# Shaping a minibinder against an RCK C-terminal domain

The target is a bacterial protein containing an RCK C-terminal domain, and the sequence here may cover only that domain. The site lies mainly on β-strands and neighbouring loops.

Target sequence: MIAASYIFRFIRKGEIVLATNLSSVDAEIFEYYVKPGMKITKKPIKDLNFPTGAIIGGVVRGNESFITIGSTLIKPGDYAVVFSLPDAIHEVEVFFN

Starting binder, 63 residues: PSPITLMLVDRADDVVKEGPEYYPIEDILLFVEAVGELVKGDPKLFKKIEDLREEIIKIIEAQ

Backbone model:
């Protein structure tokens, strides 16, 4: 009998965050460092057409973290926290390459 | 709970209210359910997230 575990992959300087008591939810949370020129910086979130199956959870900016809204502009130097189903991961990566 | 977990709890509350303009309601439900699993060891936070989940389900059932 294998205990199900939910694995949130939170990549922050190579760290993986493991959530205990995971049922079989197959989803990941990523932290992306935002660089100049990335698609995520080009428009407010409401105008990006972000992939179905992914939600931008928030931003870490300097010493602060805050919730994003549709008018939020993600800026170079941010760490964007993204929830993503597996099928959406490749599309999310386009916004951060 | 970690700072990121607390941020996600705050996000769940906000996304139920404003997120349907940007995200399918079914994706919002999955997100709220995932946050619930993250916080199920904290009765106050879990109750908050479960209330949000029930609100979303009522919206879906009314469609």
């Amino acid at each position: 009998m294998i205990a199900a575990s939910y694995i949130f992959r939170f990549i922050r300087k190579g760290e993986i965050v493991l959530a205990t008591n995971l049922s079989s939810v197959d989803a990941e949370i990523f932290e992306y460092y935002v660089k100049p020129g990335m698609k995520i910086t080009k428009k407010p979130i409401k105008d990006l057409n972000f992939p179905t199956g992914a939600i931008i959870g928030g931003v870490v900016r300097g010493n602060e973290s805050f919730i994003t809204i549709g008018s939020t502009l993600i800026k170079p130097g941010d760490y964007a926290v993204v929830f993503s189903l597996p099928d959406a991961i490749h599309e999310v990566e386009v916004f951060f390459n | 709970p970690s700072p990121i977990t607390l941020m996600l709890v705050d996000r769940a509350d906000d996304v139920v209210k404003e997120g349907p303009e940007y995200y399918p309601i079914e994706d919002i439900l999955l997100f709220v359910e995932a946050v619930g699993e993250l916080v199920k060891g904290d009765p106050k936070l879990f109750k908050k997230i479960e209330d949000l989940r029930e609100e979303i389900i009522k919206i879906i059932e009314a469609q």

All structures and changes in binding described here are predictions, not measurements. Each candidate carries swaps in the binder and is compared with the parent sequence, the best design so far.

## Leucine 38 to serine

The starting binder has no reliable docked position, so Leu38, in its second helix, has no known partners. Serine scores below the parent sequence. The placement remains uncertain, leaving no contacts to explain why.

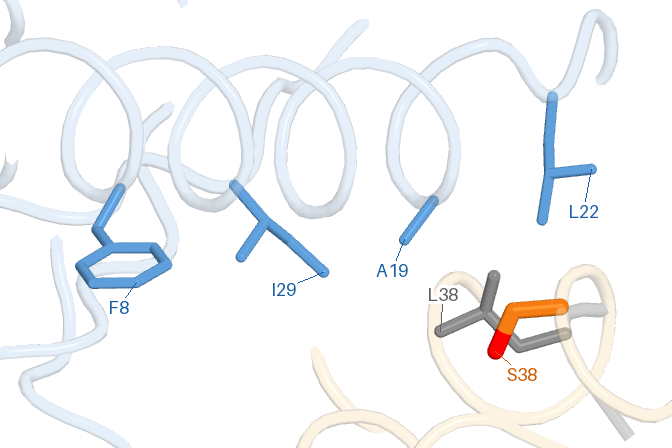
Leucine 38 to serine near target Phe8, Ala19, Leu22 and Ile29, with the old side chain gray, the new one orange and target residues blue. Only one of the repeated predictions is pictured each time, with dashes for its possible hydrogen bonds; the description keeps to bonds found in a majority of the models.

## Arginine 11 to glutamate

Arg11, in the first helix, likewise has no assignable contacts. With its charge reversed, the candidate ranks lower and still finds no convincing position.

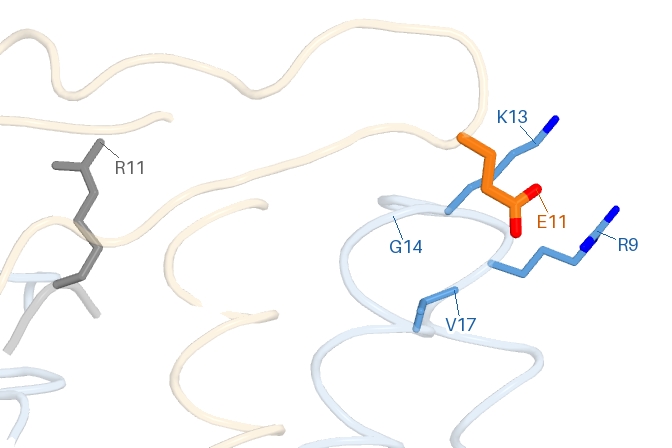
Arginine 11 to glutamate near target Arg9, Lys13, Gly14 and Val17, with the old binder overlaid on the new pose.

## Arginine 11 to alanine

The same arginine is now cut back to a methyl group. Computed binding goes up sharply, and this becomes the parent sequence. The binder now docks convincingly, with Ala11 against target Gly57 and Ile67. Glycine lets a helix approach closely, probably leaving little room for either arginine or glutamate.

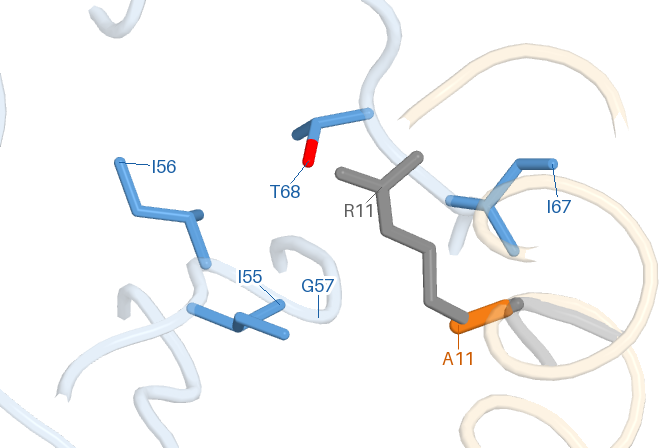
Arginine 11 to alanine beside target Ile55, Gly57 and Ile67.

## Alanine 34 to valine

Ala34, in the second helix, rests on target Val25 and Phe83. Valine scores far below the parent sequence. It adds target Leu22 and Ile29, while binder Met7 loses target Ser65. The branched side chain may wedge the helix out of position despite touching more.

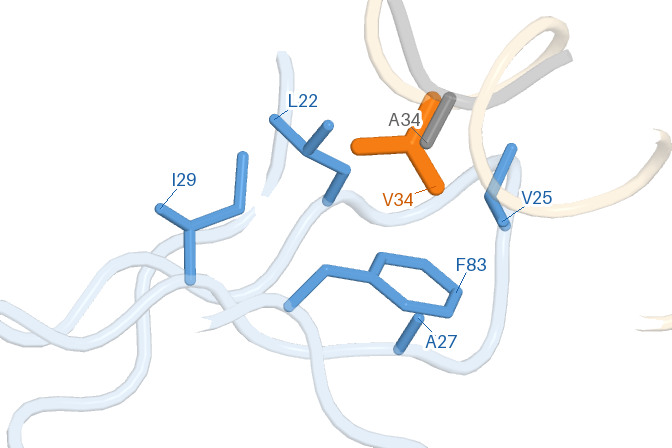
Alanine 34 to valine among target Leu22, Val25, Ile29 and Phe83.

## Proline 3 to arginine and leucine 30 to aspartate

Pro3, in the first helix, grazes target Ser65; Leu30, in the second, lies on target Val25 and Leu85. The pair is predicted to bind much more weakly. Arg3 meets Ser65, Asp30 shifts to target Phe83, and several other contacts disappear. A carboxylate on a nonpolar surface is a plausible cost, but neither swap is isolated.

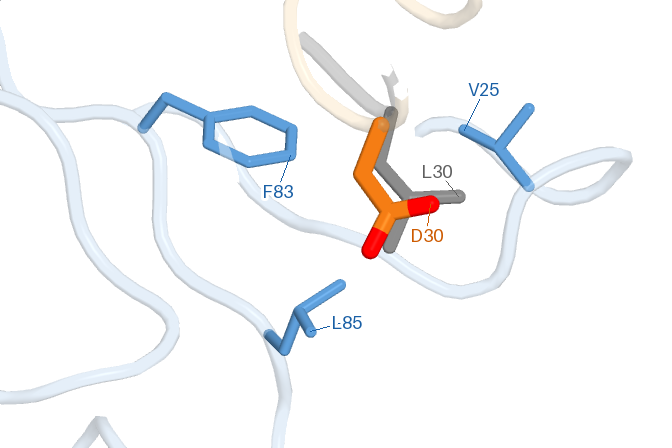
Leucine 30 to aspartate beside target Val25, Phe83 and Leu85.

## Methionine 7 to isoleucine

From the first helix, Met7 reaches target Gly58, Ser65, Phe66, Ile67 and Val81. Computed binding goes down steeply. Of those partners, Ile7 keeps only Gly58 and Ser65. A shorter, branched chain apparently cannot follow the surface as flexible methionine does.

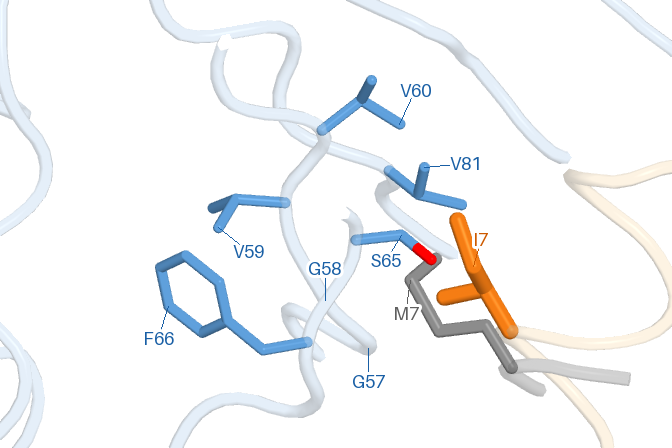
Methionine 7 to isoleucine near target Gly58, Ser65, Phe66 and Val81.

## Aspartate 10 to glutamate and leucine 30 to proline

Asp10, in the first helix, brushes target Ile67, and Leu30 covers target Val25 and Leu85. The candidate ranks about level, so the parent sequence stays. Glu10 leans on Ile67, Pro30 meets target Phe83, and binder Glu37 gains hydrogen bonds to target Ser23. Both swaps may be tolerated, or their effects may cancel.

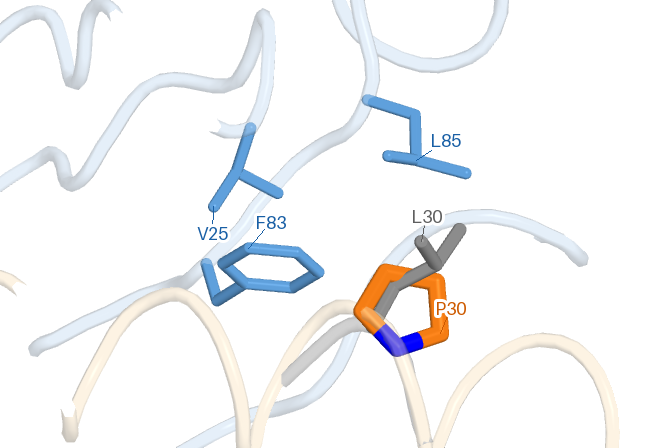
Leucine 30 to proline near target Val25, Phe83 and Leu85.

## Leucine 30 to tyrosine

Leu30, on target Val25 and Leu85, now changes alone. Computed binding hardly moves, and leucine stays. Tyr30 keeps Leu85 and trades Val25 for target Phe83, suggesting room for different shapes here.

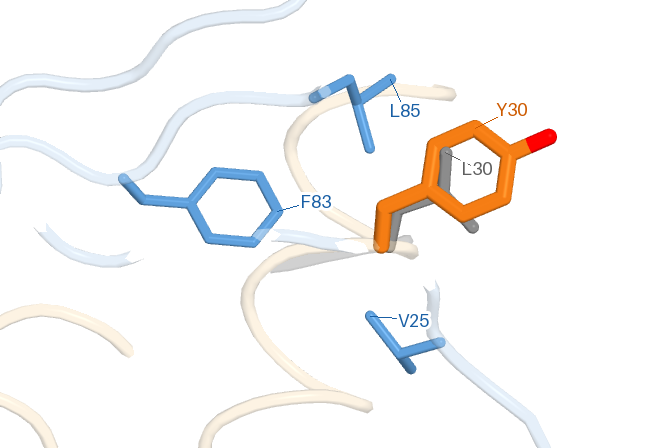
Leucine 30 to tyrosine beside target Val25, Phe83 and Leu85.

## Aspartate 14 to tyrosine

Asp14, in the first helix, touches target Ile67. Tyrosine scores above the parent sequence and is carried forward. It spans target Ile67 and Ile69 and hydrogen-bonds to the backbone of target Gly70. An aromatic ring probably suits these isoleucines better than a carboxylate does.

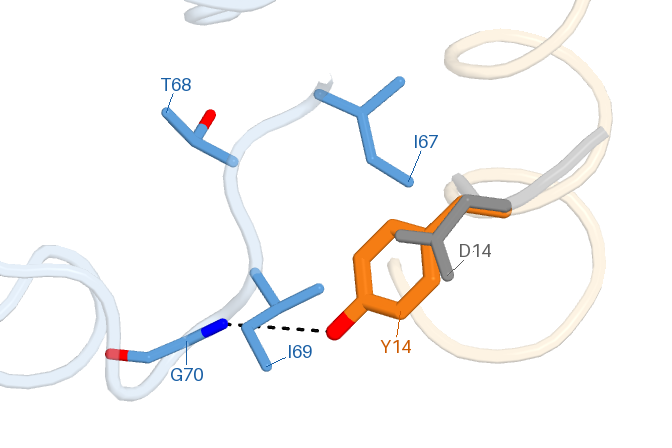
Aspartate 14 to tyrosine along target Ile67, Thr68, Ile69 and Gly70.

## Isoleucine 4 to valine

Ile4, early in the first helix, sits on target Val60. The candidate ranks about the same and is set aside. Val4 touches target Phe10 and Val81 instead, apparently an even exchange of nonpolar partners.

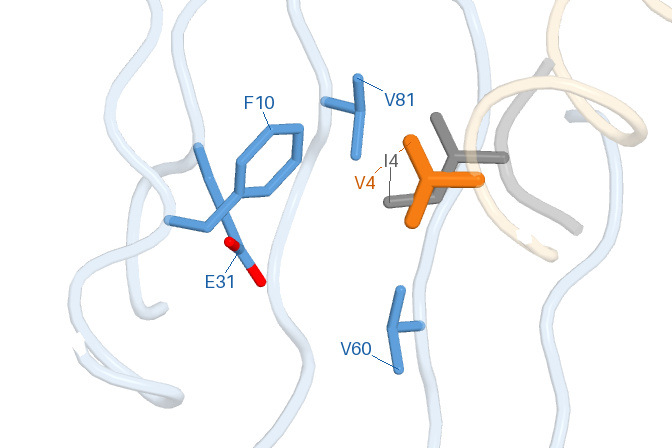
Isoleucine 4 to valine near target Phe10, Val60 and Val81.

## Leucine 8 to glutamate and leucine 30 to isoleucine

Leu8, in the first helix, lightly touches target Ile29, Gly57 and Val81; Leu30 rests against target Val25 and Leu85. This candidate ranks far lower and no longer docks reliably. Burying a charge at position 8 is the likelier problem, since position 30 accepts tyrosine, but the swaps are not tested separately.

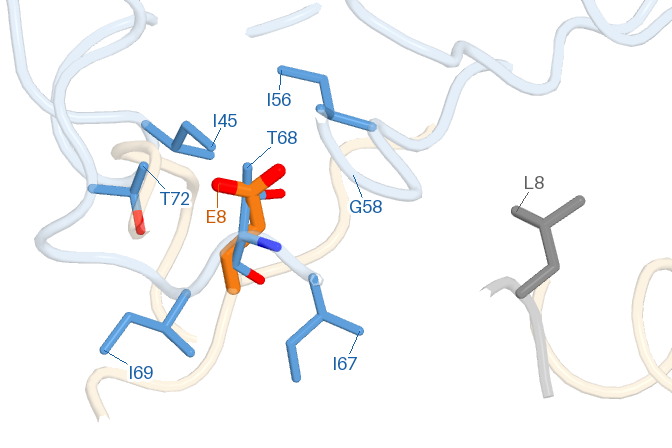
Leucine 8 to glutamate, with the variant overlaid on the earlier pose near target Ile56, Gly58, Ile67 and Ile69.

## Aspartate 27 to isoleucine

Asp27, in the second helix, contacts target Gly53 and hydrogen-bonds to its backbone. Computed binding is essentially unchanged, so the parent sequence stands. Ile27 touches Gly53 along with target Ile55 and Leu85. The added nonpolar contact may just offset the hydrogen bonds lost here and at binder Tyr14.

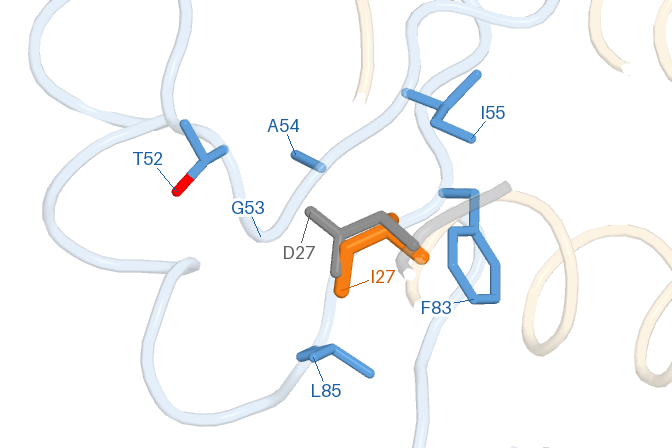
Aspartate 27 to isoleucine near target Gly53, Ile55 and Leu85.

## Phenylalanine 31 to leucine

Phe31, in the second helix, lies against target Ile55 and Phe83. With leucine, the binder is predicted to bind far more weakly. The partners are unchanged, so they do not explain the drop; the broad ring may simply fill the space better.

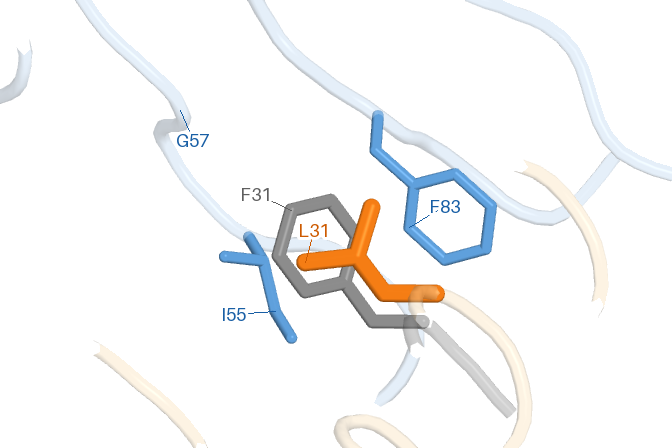
Phenylalanine 31 to leucine beside target Ile55, Gly57 and Phe83.

## Proline 24 to serine and aspartate 27 to isoleucine

Pro24, in the loop between the helices, skims target Thr52, while Asp27 hydrogen-bonds to target Gly53. This candidate is predicted to bind more tightly and becomes the parent sequence. Binder Ser24 still only skims Thr52, but Ile27 now covers target Gly53, Ala54, Ile55, Phe83 and Leu85, and binder Tyr22 gains target Ile45. Since Ile27 alone makes little difference, removing proline may let the loop and helix settle closer. Serine is never tried alone.

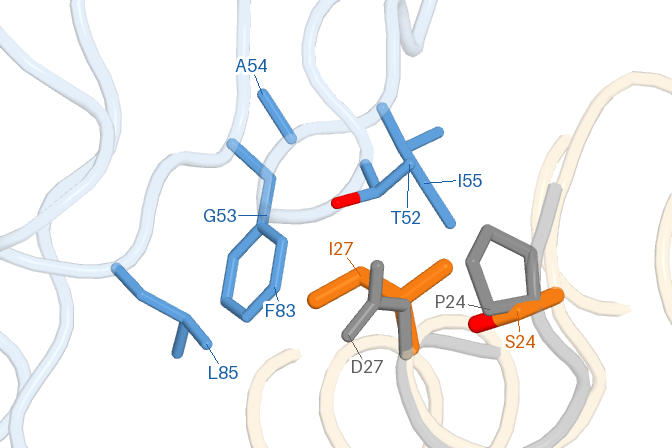
Proline 24 to serine and aspartate 27 to isoleucine near target Thr52, Gly53, Ala54, Ile55, Phe83 and Leu85.

## Methionine 7 to phenylalanine

Met7 still spans target Gly58, Ser65, Phe66, Ile67 and Val81. Phenylalanine ranks much lower. It keeps these partners and adds target Phe8, but binder Ile4 loses target Val60. Taken with the isoleucine result, this suggests that the position needs both reach and a slim, flexible shape.

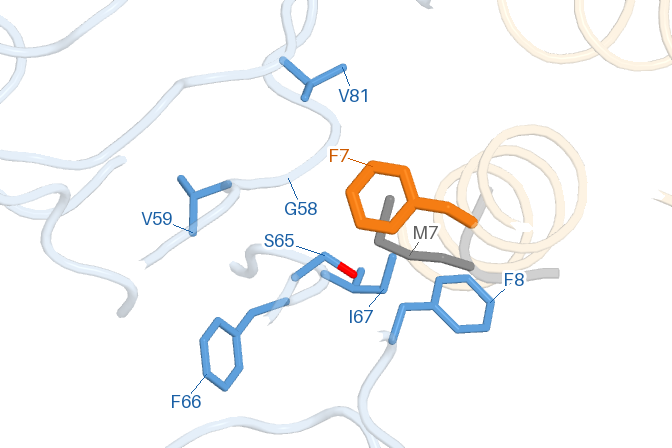
Methionine 7 to phenylalanine among target Phe8, Gly58, Ser65, Phe66, Ile67 and Val81.

## Glutamate 33 to isoleucine

Glu33, in the second helix, makes only glancing contact with target Val25. Computed binding goes down. Ile33 sits more fully on Val25, so the contacts offer no explanation.

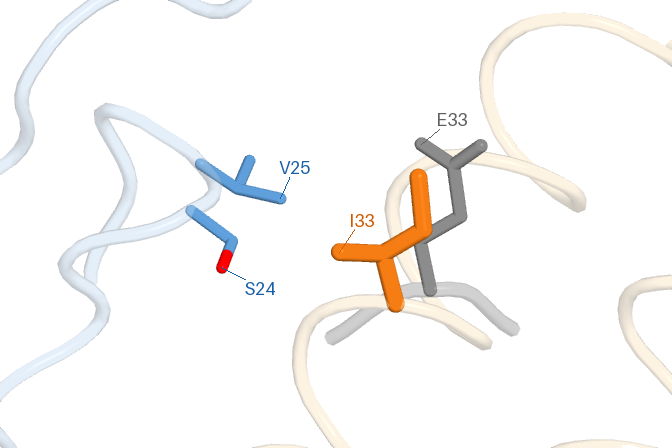
Glutamate 33 to isoleucine beside target Ser24 and Val25.

## Tyrosine 23 to methionine

Tyr23, in the binder's loop, rests on target Ile55 and hydrogen-bonds to the backbone of target Ile56. Methionine scores far below the parent sequence. It keeps Ile55 but loses the hydrogen bond, and binder Tyr22 slips off target Ile45 and Lys46. Tyr23 probably anchors the loop.

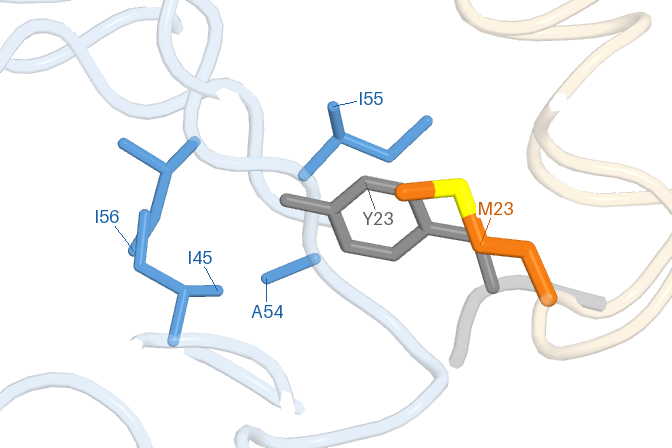
Tyrosine 23 to methionine near target Ile45, Ala54, Ile55 and Ile56.

## Leucine 8 to methionine and tyrosine 23 to phenylalanine

Leu8 contacts target Gly57, and Tyr23 holds target Ile55 and the Ile56 backbone. Together, the swaps rank far lower. Met8 adds target Val81. Phe23 keeps Ile55 without the hydrogen bond, and binder Tyr22 again loses target Ile45 and Lys46, along with its bond to target Gly70. The repeated pattern points to the missing hydroxyl, although Met8 may contribute.

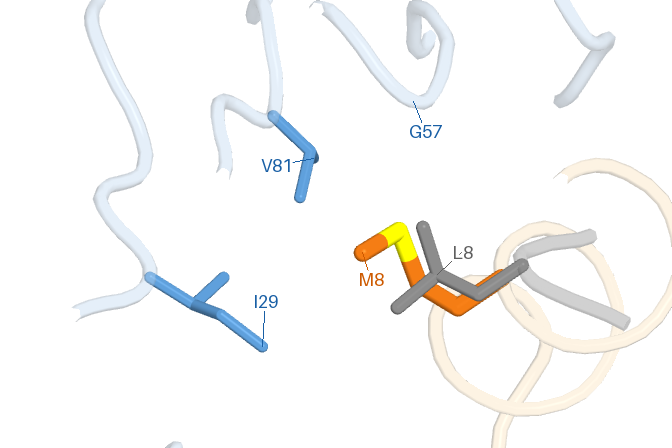
Leucine 8 to methionine near target Ile29, Gly57 and Val81.

## The resulting design

The best design carries arginine 11 to alanine, aspartate 14 to tyrosine, proline 24 to serine and aspartate 27 to isoleucine. It ranks far above the start and has a confidently predicted interface.

Final binder: PSPITLMLVDAADYVVKEGPEYYSIEIILLFVEAVGELVKGDPKLFKKIEDLREEIIKIIEAQ

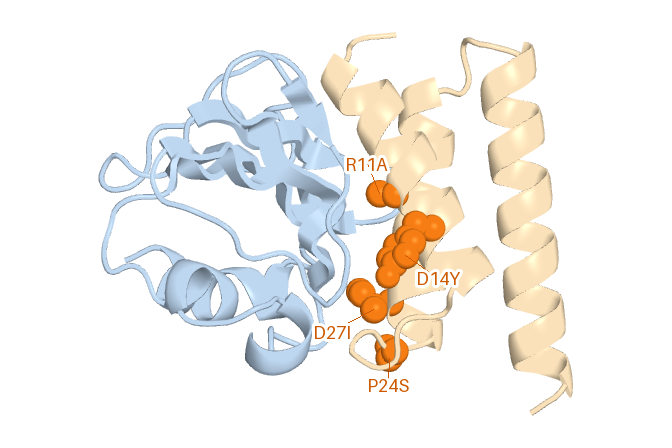
The final complex, with the target pale blue, the binder pale orange and side chains that differ from the start shown as orange spheres.

## What this target wants from a binder

The predictions favor closely fitted nonpolar side chains on both helices. On the first, they favor flexible methionine at 7, tiny alanine at 11 over target Gly57, and tyrosine at 14 on target Ile67 and Ile69. On the second, they favor phenylalanine at 31 on target Ile55 and Phe83, alanine at 34, and isoleucine at 27 when paired with serine at 24. Position 4 accepts valine as well as isoleucine, and position 30 accepts tyrosine as well as leucine.

In the loop, the predictions favor tyrosine at 23, bonded to the target's Ile56 backbone. Neighbouring Tyr22 lies on target Ile45 and Lys46 and, in the final model, supplies the hydrogen bond to target Gly70.

They disfavor long charged residues at 11, branched or aromatic replacements at 7, added bulk at 34, leucine at 31 and isoleucine at 33. Less certainly, they argue against negative charge at 8 or 30 and against removing the hydroxyl at 23. Touching more of this target does not by itself improve predicted binding; the side chain's shape has to fit.